Client: A lone phenylalanine stands out among the mostly acidic residues of this helical site, on a DUF4268 domain-containing protein from Actinomycetota.

The target sequence is: MARTFYEDVSDALASFLPPGLRGYGSTISGRNLKVWFGDDPHEHYEVQALGRSKLEIGFHAEYPTEARNEAVIEVLRARRKTWRRALGADAETGRFLGRKDWRRLSEVWEGPGLDTDEAAVEAAERLARYITTLEKIRGAT

The starting design, an 81-residue minibinder, is: DDDDDDESDEELLAEIERLMRRLIENGLGPKFVERRRRVIEREMAKASSPEARRRALRRNKRVLARNLQRLKRPEREQRRQ

Predicted structure:
């Protein structure tokens, strides 16, 4: 994915969010867009390239301590029915990028056409659904 | 004229501009639209024939219309409640 793809996702994201969730921080680092709330980006939402024709969209816990990341994801697992209903069957929790210590709740897209502006708008809509769904769950606790 | 297309290049460009305005009105960042405009201009400049140019314009119109529809989907979902 070119950097302009992530710029397109970033520029579309707010349009899919309720006003109260538009005060996020964000960064683009070559092959990803990270979005977070508050002052701690270790827990963040991300769109990232996983290879030639693969895109990951969802939530990451990237603290240096495995136990802390597991605790973050267990809060979400306790509400599995809620986020499975909102996000669908392709949303999964687990490890990612070969790291034993990091955790995700995300989905992977695969196929042609993932580098287009249409795909960028779709990714933004999908990322916003993760944000809206999971910020409610995380804020309630 | 002799084609089944009712739209000239001028009409397609006008519709593209209208869709870009509607996208901004629905919250899409203006820089997104500006990047898209530059891509369309380059595609038109690279077109090998008038027919290739019209195909590029139609494709871009369709993509912009689908993007606009996607920006409006949350309103439809809210109204179902």
């Amino acid at each position: 994915m070119a950097r302009t793809f992530y710029e397109d996702v970033s520029d579309a994201l707010a349009s899919f969010l309720p006003p109260g969730l538009r005060g996020y921080g964000s960064t683009i680092s070559g092959r990803n867009l990270k979005v977070w709330f508050g002052d701690d980006p270790h827990e963040h939402y991300e769109v990232q390239a996983l290879g030639r024709s693969k895109l990951e969209i969802g939530f990451h816990a990237e603290y240096p301590t495995e136990a802390r990341n597991e605790a973050v994801i267990e809060v979400l697992r306790a509400r599995r029915k809620t986020w499975r209903r909102a996000l669908g069957a392709d949303a999964e929790t687990g490890r990612f990028l070969g790291r034993k210590d990091w955790r995700r709740l995300s989905e992977v897209w695969e196929g042609p056409g993932l580098d287009t502006d249409e795909a960028a708008v779709e990714a933004a809509e999908r990322l916003a659904r993760y944000i809206t769904t999971l910020e409610k769950i995380r804020g309630a606790t | 004229d002799d084609d089944d297309d009712d739209e000239s290049d001028e009409e397609l460009l006008a519709e593209i501009e209208r869709l870009m305005r509607r996208l901004i009105e629905n919250g899409l960042g203006p820089k997104f639209v500006e990047r898209r405009r530059r891509v369309i201009e380059r595609e038109m400049a690279k077109a090998s024939s008038p027919e290739a140019r019209r195909r590029a314009l139609r494709r871009n119109k369709r993509v912009l219309a689908r993007n606009l529809q996607r920006l409006k989907r949350p309103e439809r979902e809210q109204r179902r409640q």

How do the two meet?

Consultant: All structures and binding effects here are calculated, with none measured. That phenylalanine, target F16, touches binder R70 and L71 from helix 3. In helix 2, binder F32 lies against target D8, D117 and V121, while R35 forms salt bridges with E7, D8 and D11. Binder R36, R66, R70 and R73 pair with further acidic side chains.

Client: What does N67->Q, in the binder's helix 3, do?

Consultant: It is predicted to impair binding severely. N67 hydrogen-bonds to target D117 and rests against V121, whereas the variant has no reliable docked position. Glutamine keeps the amide but adds a carbon, so the extra length may fit poorly here.

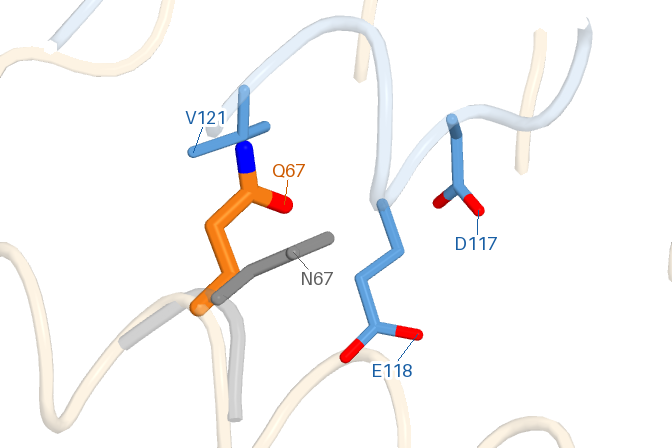
N67->Q overlaid on the earlier pose near target D117, E118 and V121, with the old side chain gray, the new one orange and target residues blue. Here and below, any dashes link polar atoms that lie close in one sampled model; the text counts only contacts that most of the models share.

Client: And R36->K, in helix 2?

Consultant: This variant is a better predicted binder and becomes the running best. Lysine keeps both the packing and the salt bridge that arginine makes with target D117. Binder R66 stops packing against E118. Lysine's smaller charged tip might suit D117, but the contacts don't explain the gain.

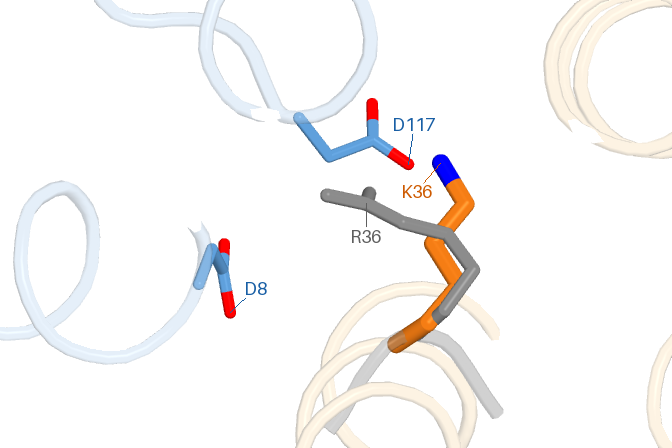
R36->K with target D8 and D117.

Client: What about P74->F, in the loop after helix 3?

Consultant: That is expected to reduce affinity sharply. P74 has no lasting contact with the target, yet with phenylalanine the complex cannot be placed confidently. Proline restricts the backbone, so it may help shape the loop beside binder R73, which pairs with target E125.

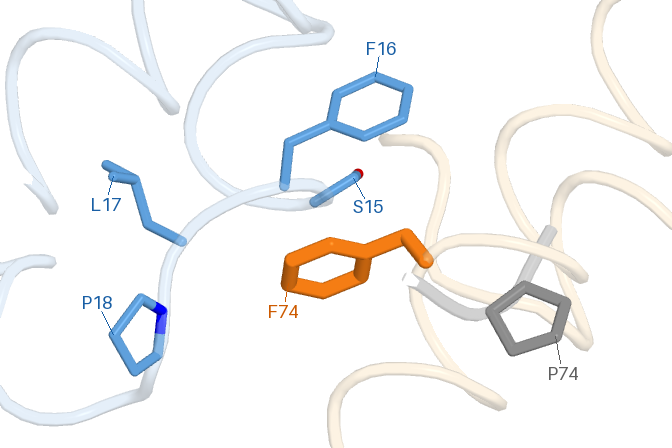
P74->F with target S15, F16, L17 and P18.

Client: Suppose helix 2 takes K36->F?

Consultant: The mutation is predicted to be very damaging. K36 forms a salt bridge with target D117, which a neutral ring cannot do, and no dependable binding arrangement emerges. Since arginine and lysine both make that bridge, positive charge seems to matter.

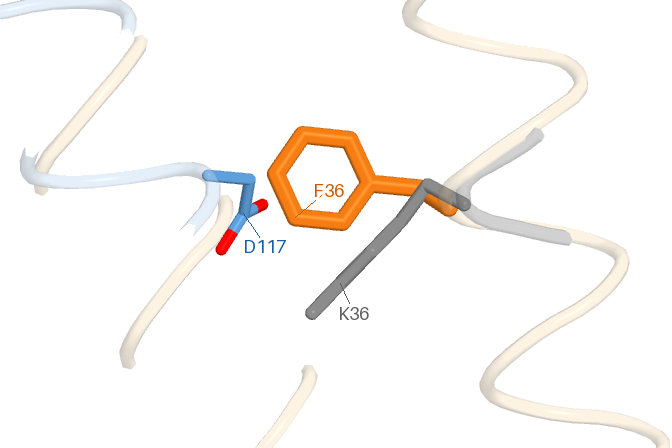
K36->F overlaid on the earlier pose beside target D117.

Client: How does F32->K, in the same helix, fare?

Consultant: It is a far poorer predicted binder. F32 packs against target D8, D117 and V121, while the lysine variant has no convincing pose. Despite the surrounding acids, this spot apparently needs the ring's broad surface more than another positive charge.

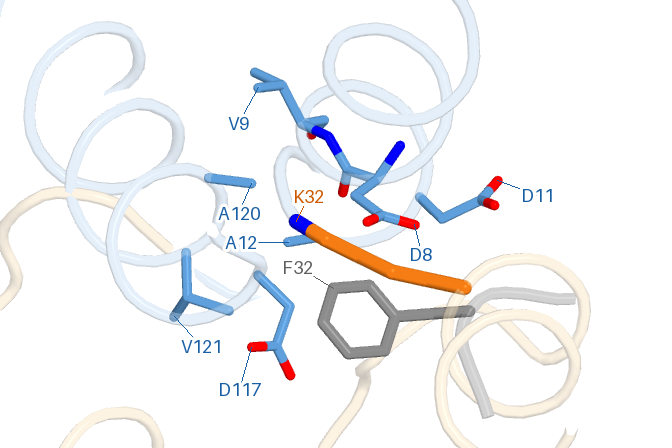
F32->K overlaid on the earlier pose among target D8, V9, D11, A12, D117, A120 and V121.

Client: What happens with V63->A, in helix 3?

Consultant: It is expected to enhance affinity, and it joins K36 in the running best. Valine only grazes target D117 and E118, but alanine settles against E118, and binder N67 gains contact with E118 too. The smaller side chain may let the helix sit closer, and alanine also favors helices more than valine does.

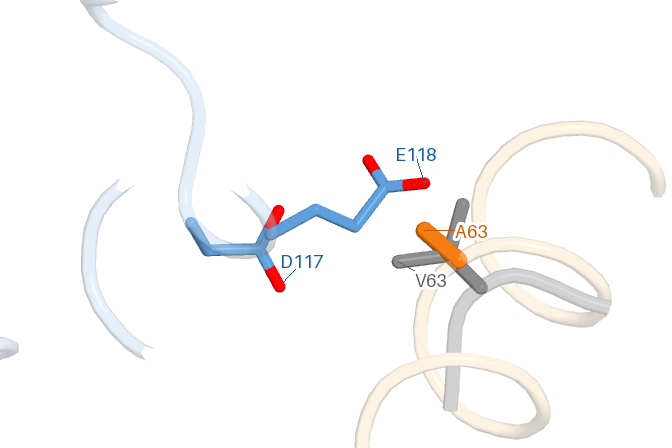
V63->A with target D117 and E118.

Client: And E43->R, further along helix 2?

Consultant: That is expected to hurt a great deal. Neither glutamate nor arginine touches the target steadily here, so the contacts offer no explanation. Reversing the charge could disturb the binder's own arginine-rich helices, though that is conjecture.

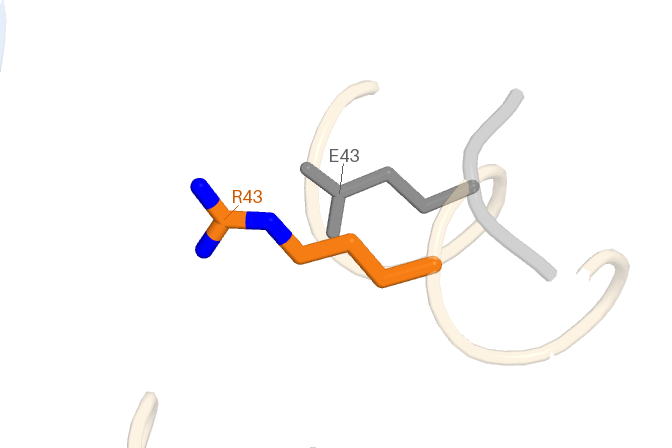
E43->R, with no target residue near enough to draw.

Client: What does F32->L do?

Consultant: Binding is predicted to be greatly impaired. The ring's packing on target D8, D117 and V121 gives way to an uncertain pose. Leucine is hydrophobic but smaller and branched, which suggests that the size and flatness of phenylalanine count.

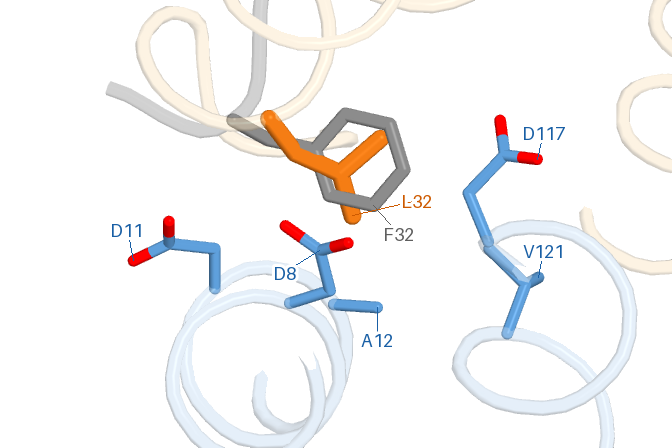
F32->L with target D8, D11, A12, D117 and V121.

Client: How about L28->M, in the loop before helix 2, together with K46->R in that helix?

Consultant: The pair is predicted to improve binding, and both mutations enter the running best. L28 touches target A12, while the longer, more flexible methionine reaches D11 as well. Binder F32 also gains packing on D11. Position 46 makes no steady target contact with either side chain. The new contacts point toward methionine, but neither mutation appears alone, so the credit cannot be assigned.

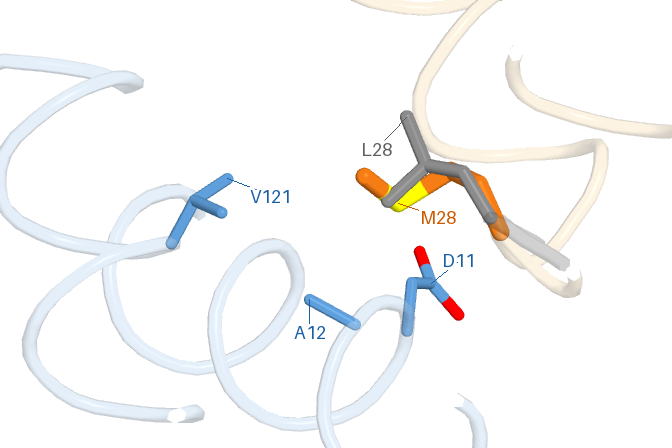
L28->M with target D11, A12 and V121.

Client: What of R66->L with N67->H, neighbors in helix 3?

Consultant: Together they are expected to reduce affinity greatly. In the running best, R66 forms a salt bridge with target E118, and N67 lies against E118 and V121. The variant has no trustworthy pose. Leucine removes the charge and histidine adds a bulky ring, and either or both could be responsible.

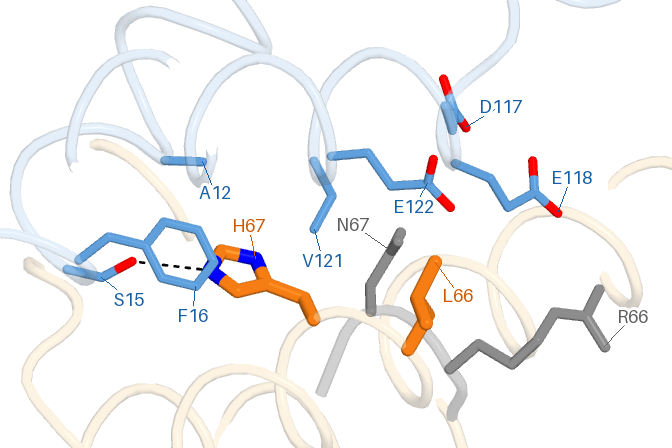
R66->L and N67->H with target A12, S15, F16, D117, E118, V121 and E122.

Client: And E43->R combined with N67->M?

Consultant: This is a much poorer predicted binder. Methionine keeps asparagine's contacts with target E118 and V121 and adds D117, while position 43 still has no steady contact. Binder R70 gains a salt bridge with E122 but loses its packing on V121, and M28 loses D11. Since E43->R alone is predicted to be damaging, methionine's own effect is unclear.

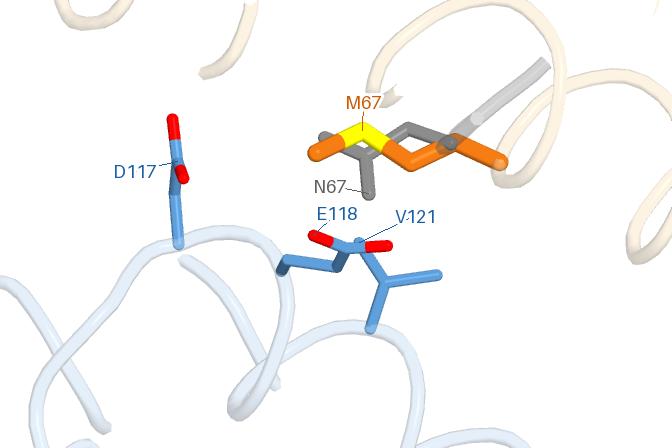
N67->M with target D117, E118 and V121.

Client: What does N60->H, in helix 3, change?

Consultant: It is predicted to be tolerated, with about the same outcome, so the running best keeps N60. Neither side chain has a persistent target contact, which probably explains the indifference. Binder K36 loses its packing on target D117, at little apparent cost.

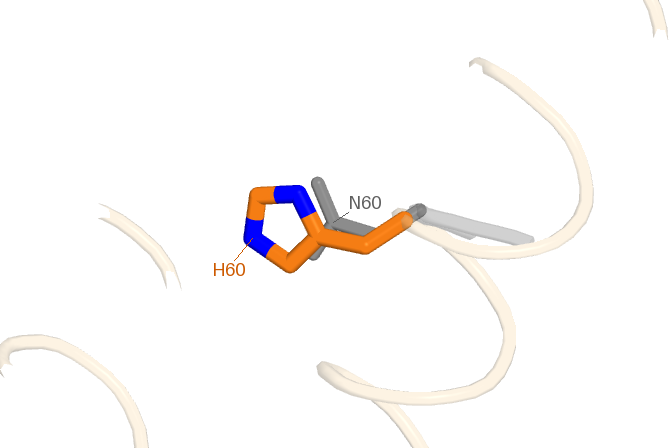
N60->H, with no target residue within drawing range.

Client: What about F32->L now that M28 and R46 are present?

Consultant: It is again expected to hurt badly. Here F32 packs on target D8, D11, D117 and V121 and has a backbone hydrogen bond with D11. With leucine the docking is unresolved, so the neighboring methionine does not seem to make up for the missing ring.

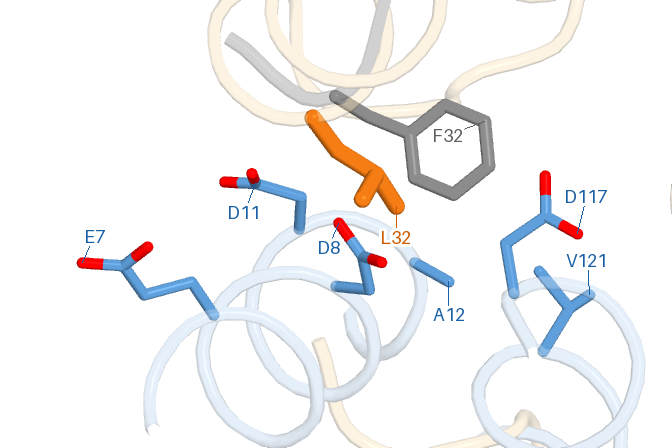
F32->L overlaid on the earlier pose among target E7, D8, D11, A12, D117 and V121.

Client: And K36->F along with E43->R?

Consultant: The combination is predicted to be highly damaging. It removes the lysine that pairs with target D117, reverses a charge away from the interface, and yields no reliable pose. Each mutation alone is predicted to impair an earlier design, so both may contribute.

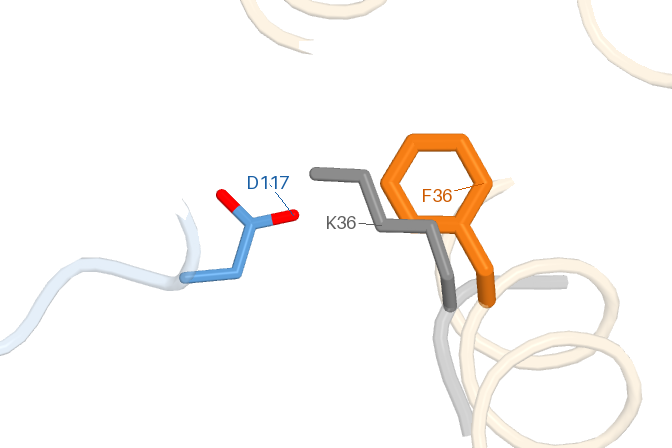
K36->F overlaid on the earlier pose next to target D117.

Client: How does K36->F do by itself in this running best?

Consultant: Predicted affinity falls steeply. K36 packs against target D117 and forms the salt bridge, whereas the phenylalanine variant cannot be positioned with confidence. Even with E43 intact, the design seems to depend on that charge pair.

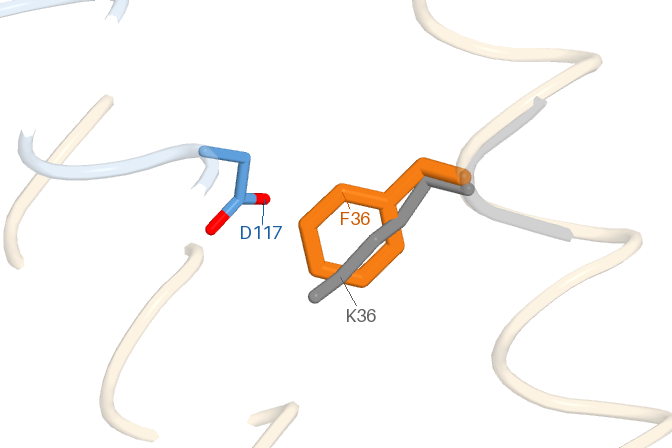
K36->F overlaid on the earlier pose, with target D117.

Client: What follows from L71->Q, in helix 3?

Consultant: It makes a far poorer predicted binder. Glutamine still touches target S15 and F16, as leucine does, and adds a hydrogen bond to S15. However, binder M28 loses contact with D11, and both A63 and N67 lose E118. A polar amide is probably a worse partner for the F16 ring, and the binder may sit differently as a result.

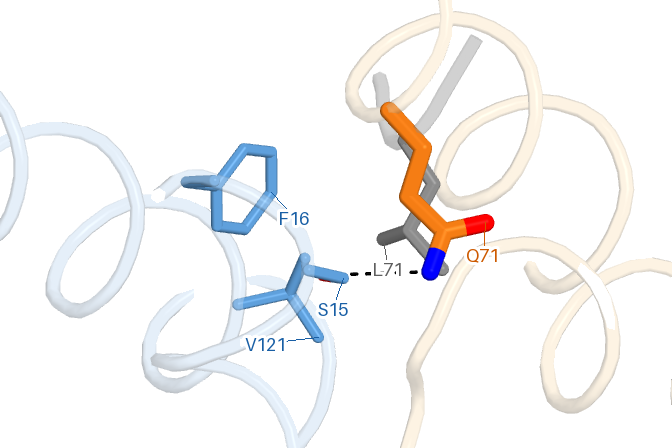
L71->Q with target S15, F16 and V121.

Client: And G29->R, in the loop before helix 2?

Consultant: That is predicted to impair binding heavily. The G29 backbone hydrogen-bonds to the backbone of target D11, and with arginine no credible pose appears. Glycine allows close approaches and unusual backbone angles, and arginine may prevent either, however well its charge matches the site.

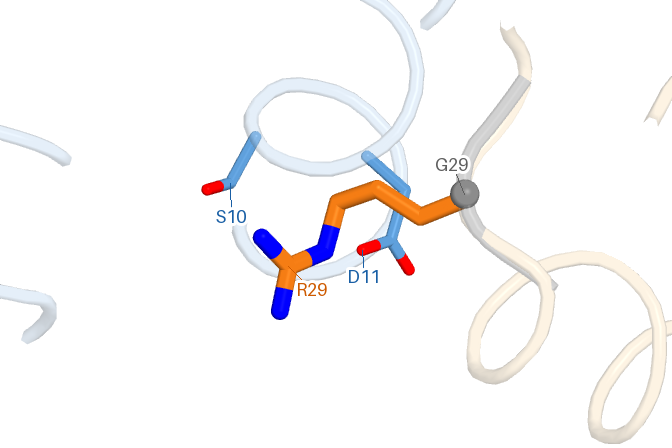
G29->R overlaid on the earlier pose near target S10 and D11.

Client: What if G29->R and F32->L come together?

Consultant: Affinity is expected to drop substantially. G29 and F32 both engage target D11, with the ring also covering D8, D117 and V121, and changing both leaves the pose undetermined. Each is predicted to be damaging alone, and neither appears to offset the other.

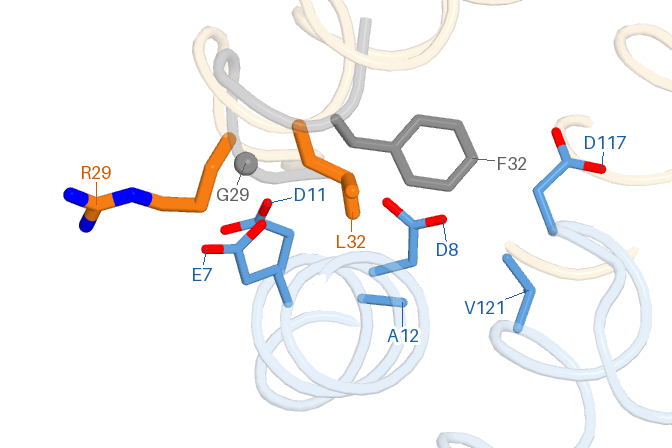
G29->R and F32->L overlaid on the earlier pose among target E7, D8, D11, A12, D117 and V121.

Client: Which design comes out best overall?

Consultant: The one carrying L28->M, R36->K, K46->R and V63->A. It is a far better predicted binder than the start, with a confidently modelled interface.

Its sequence is: DDDDDDESDEELLAEIERLMRRLIENGMGPKFVERKRRVIEREMARASSPEARRRALRRNKRALARNLQRLKRPEREQRRQ

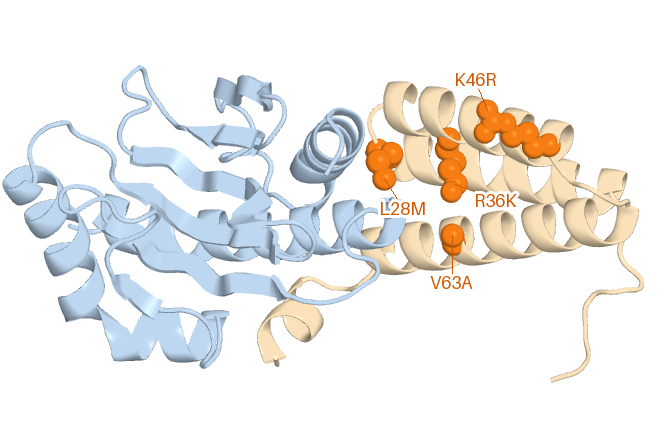
The whole final complex, with the target pale blue, the binder pale orange and side chains that differ from the start as orange spheres.

Client: So what does this target want from a binder?

Consultant: The predictions favor close-fitting nonpolar contacts surrounded by positive charges. That means phenylalanine at binder position 32 against target D8, D11, D117 and V121, leucine at 71 against F16, and glycine at 29 beside the D11 backbone. Position 36 needs a positive charge for D117, preferably lysine. Binder R35, R66, R70 and R73 supply the other salt bridges, though none is mutated alone.

Near target E118, the predictions favor compact side chains, alanine at binder 63 and asparagine at 67. Methionine at 28 is favored in company with R46. They argue against losing the ring at 32, an aromatic at 36, or glutamine at 67 or 71. Binder E43 and P74 are best kept despite lacking steady target contacts. Although the site is acidic, added positive charge at 29, 32 or 43 is predicted to impair binding.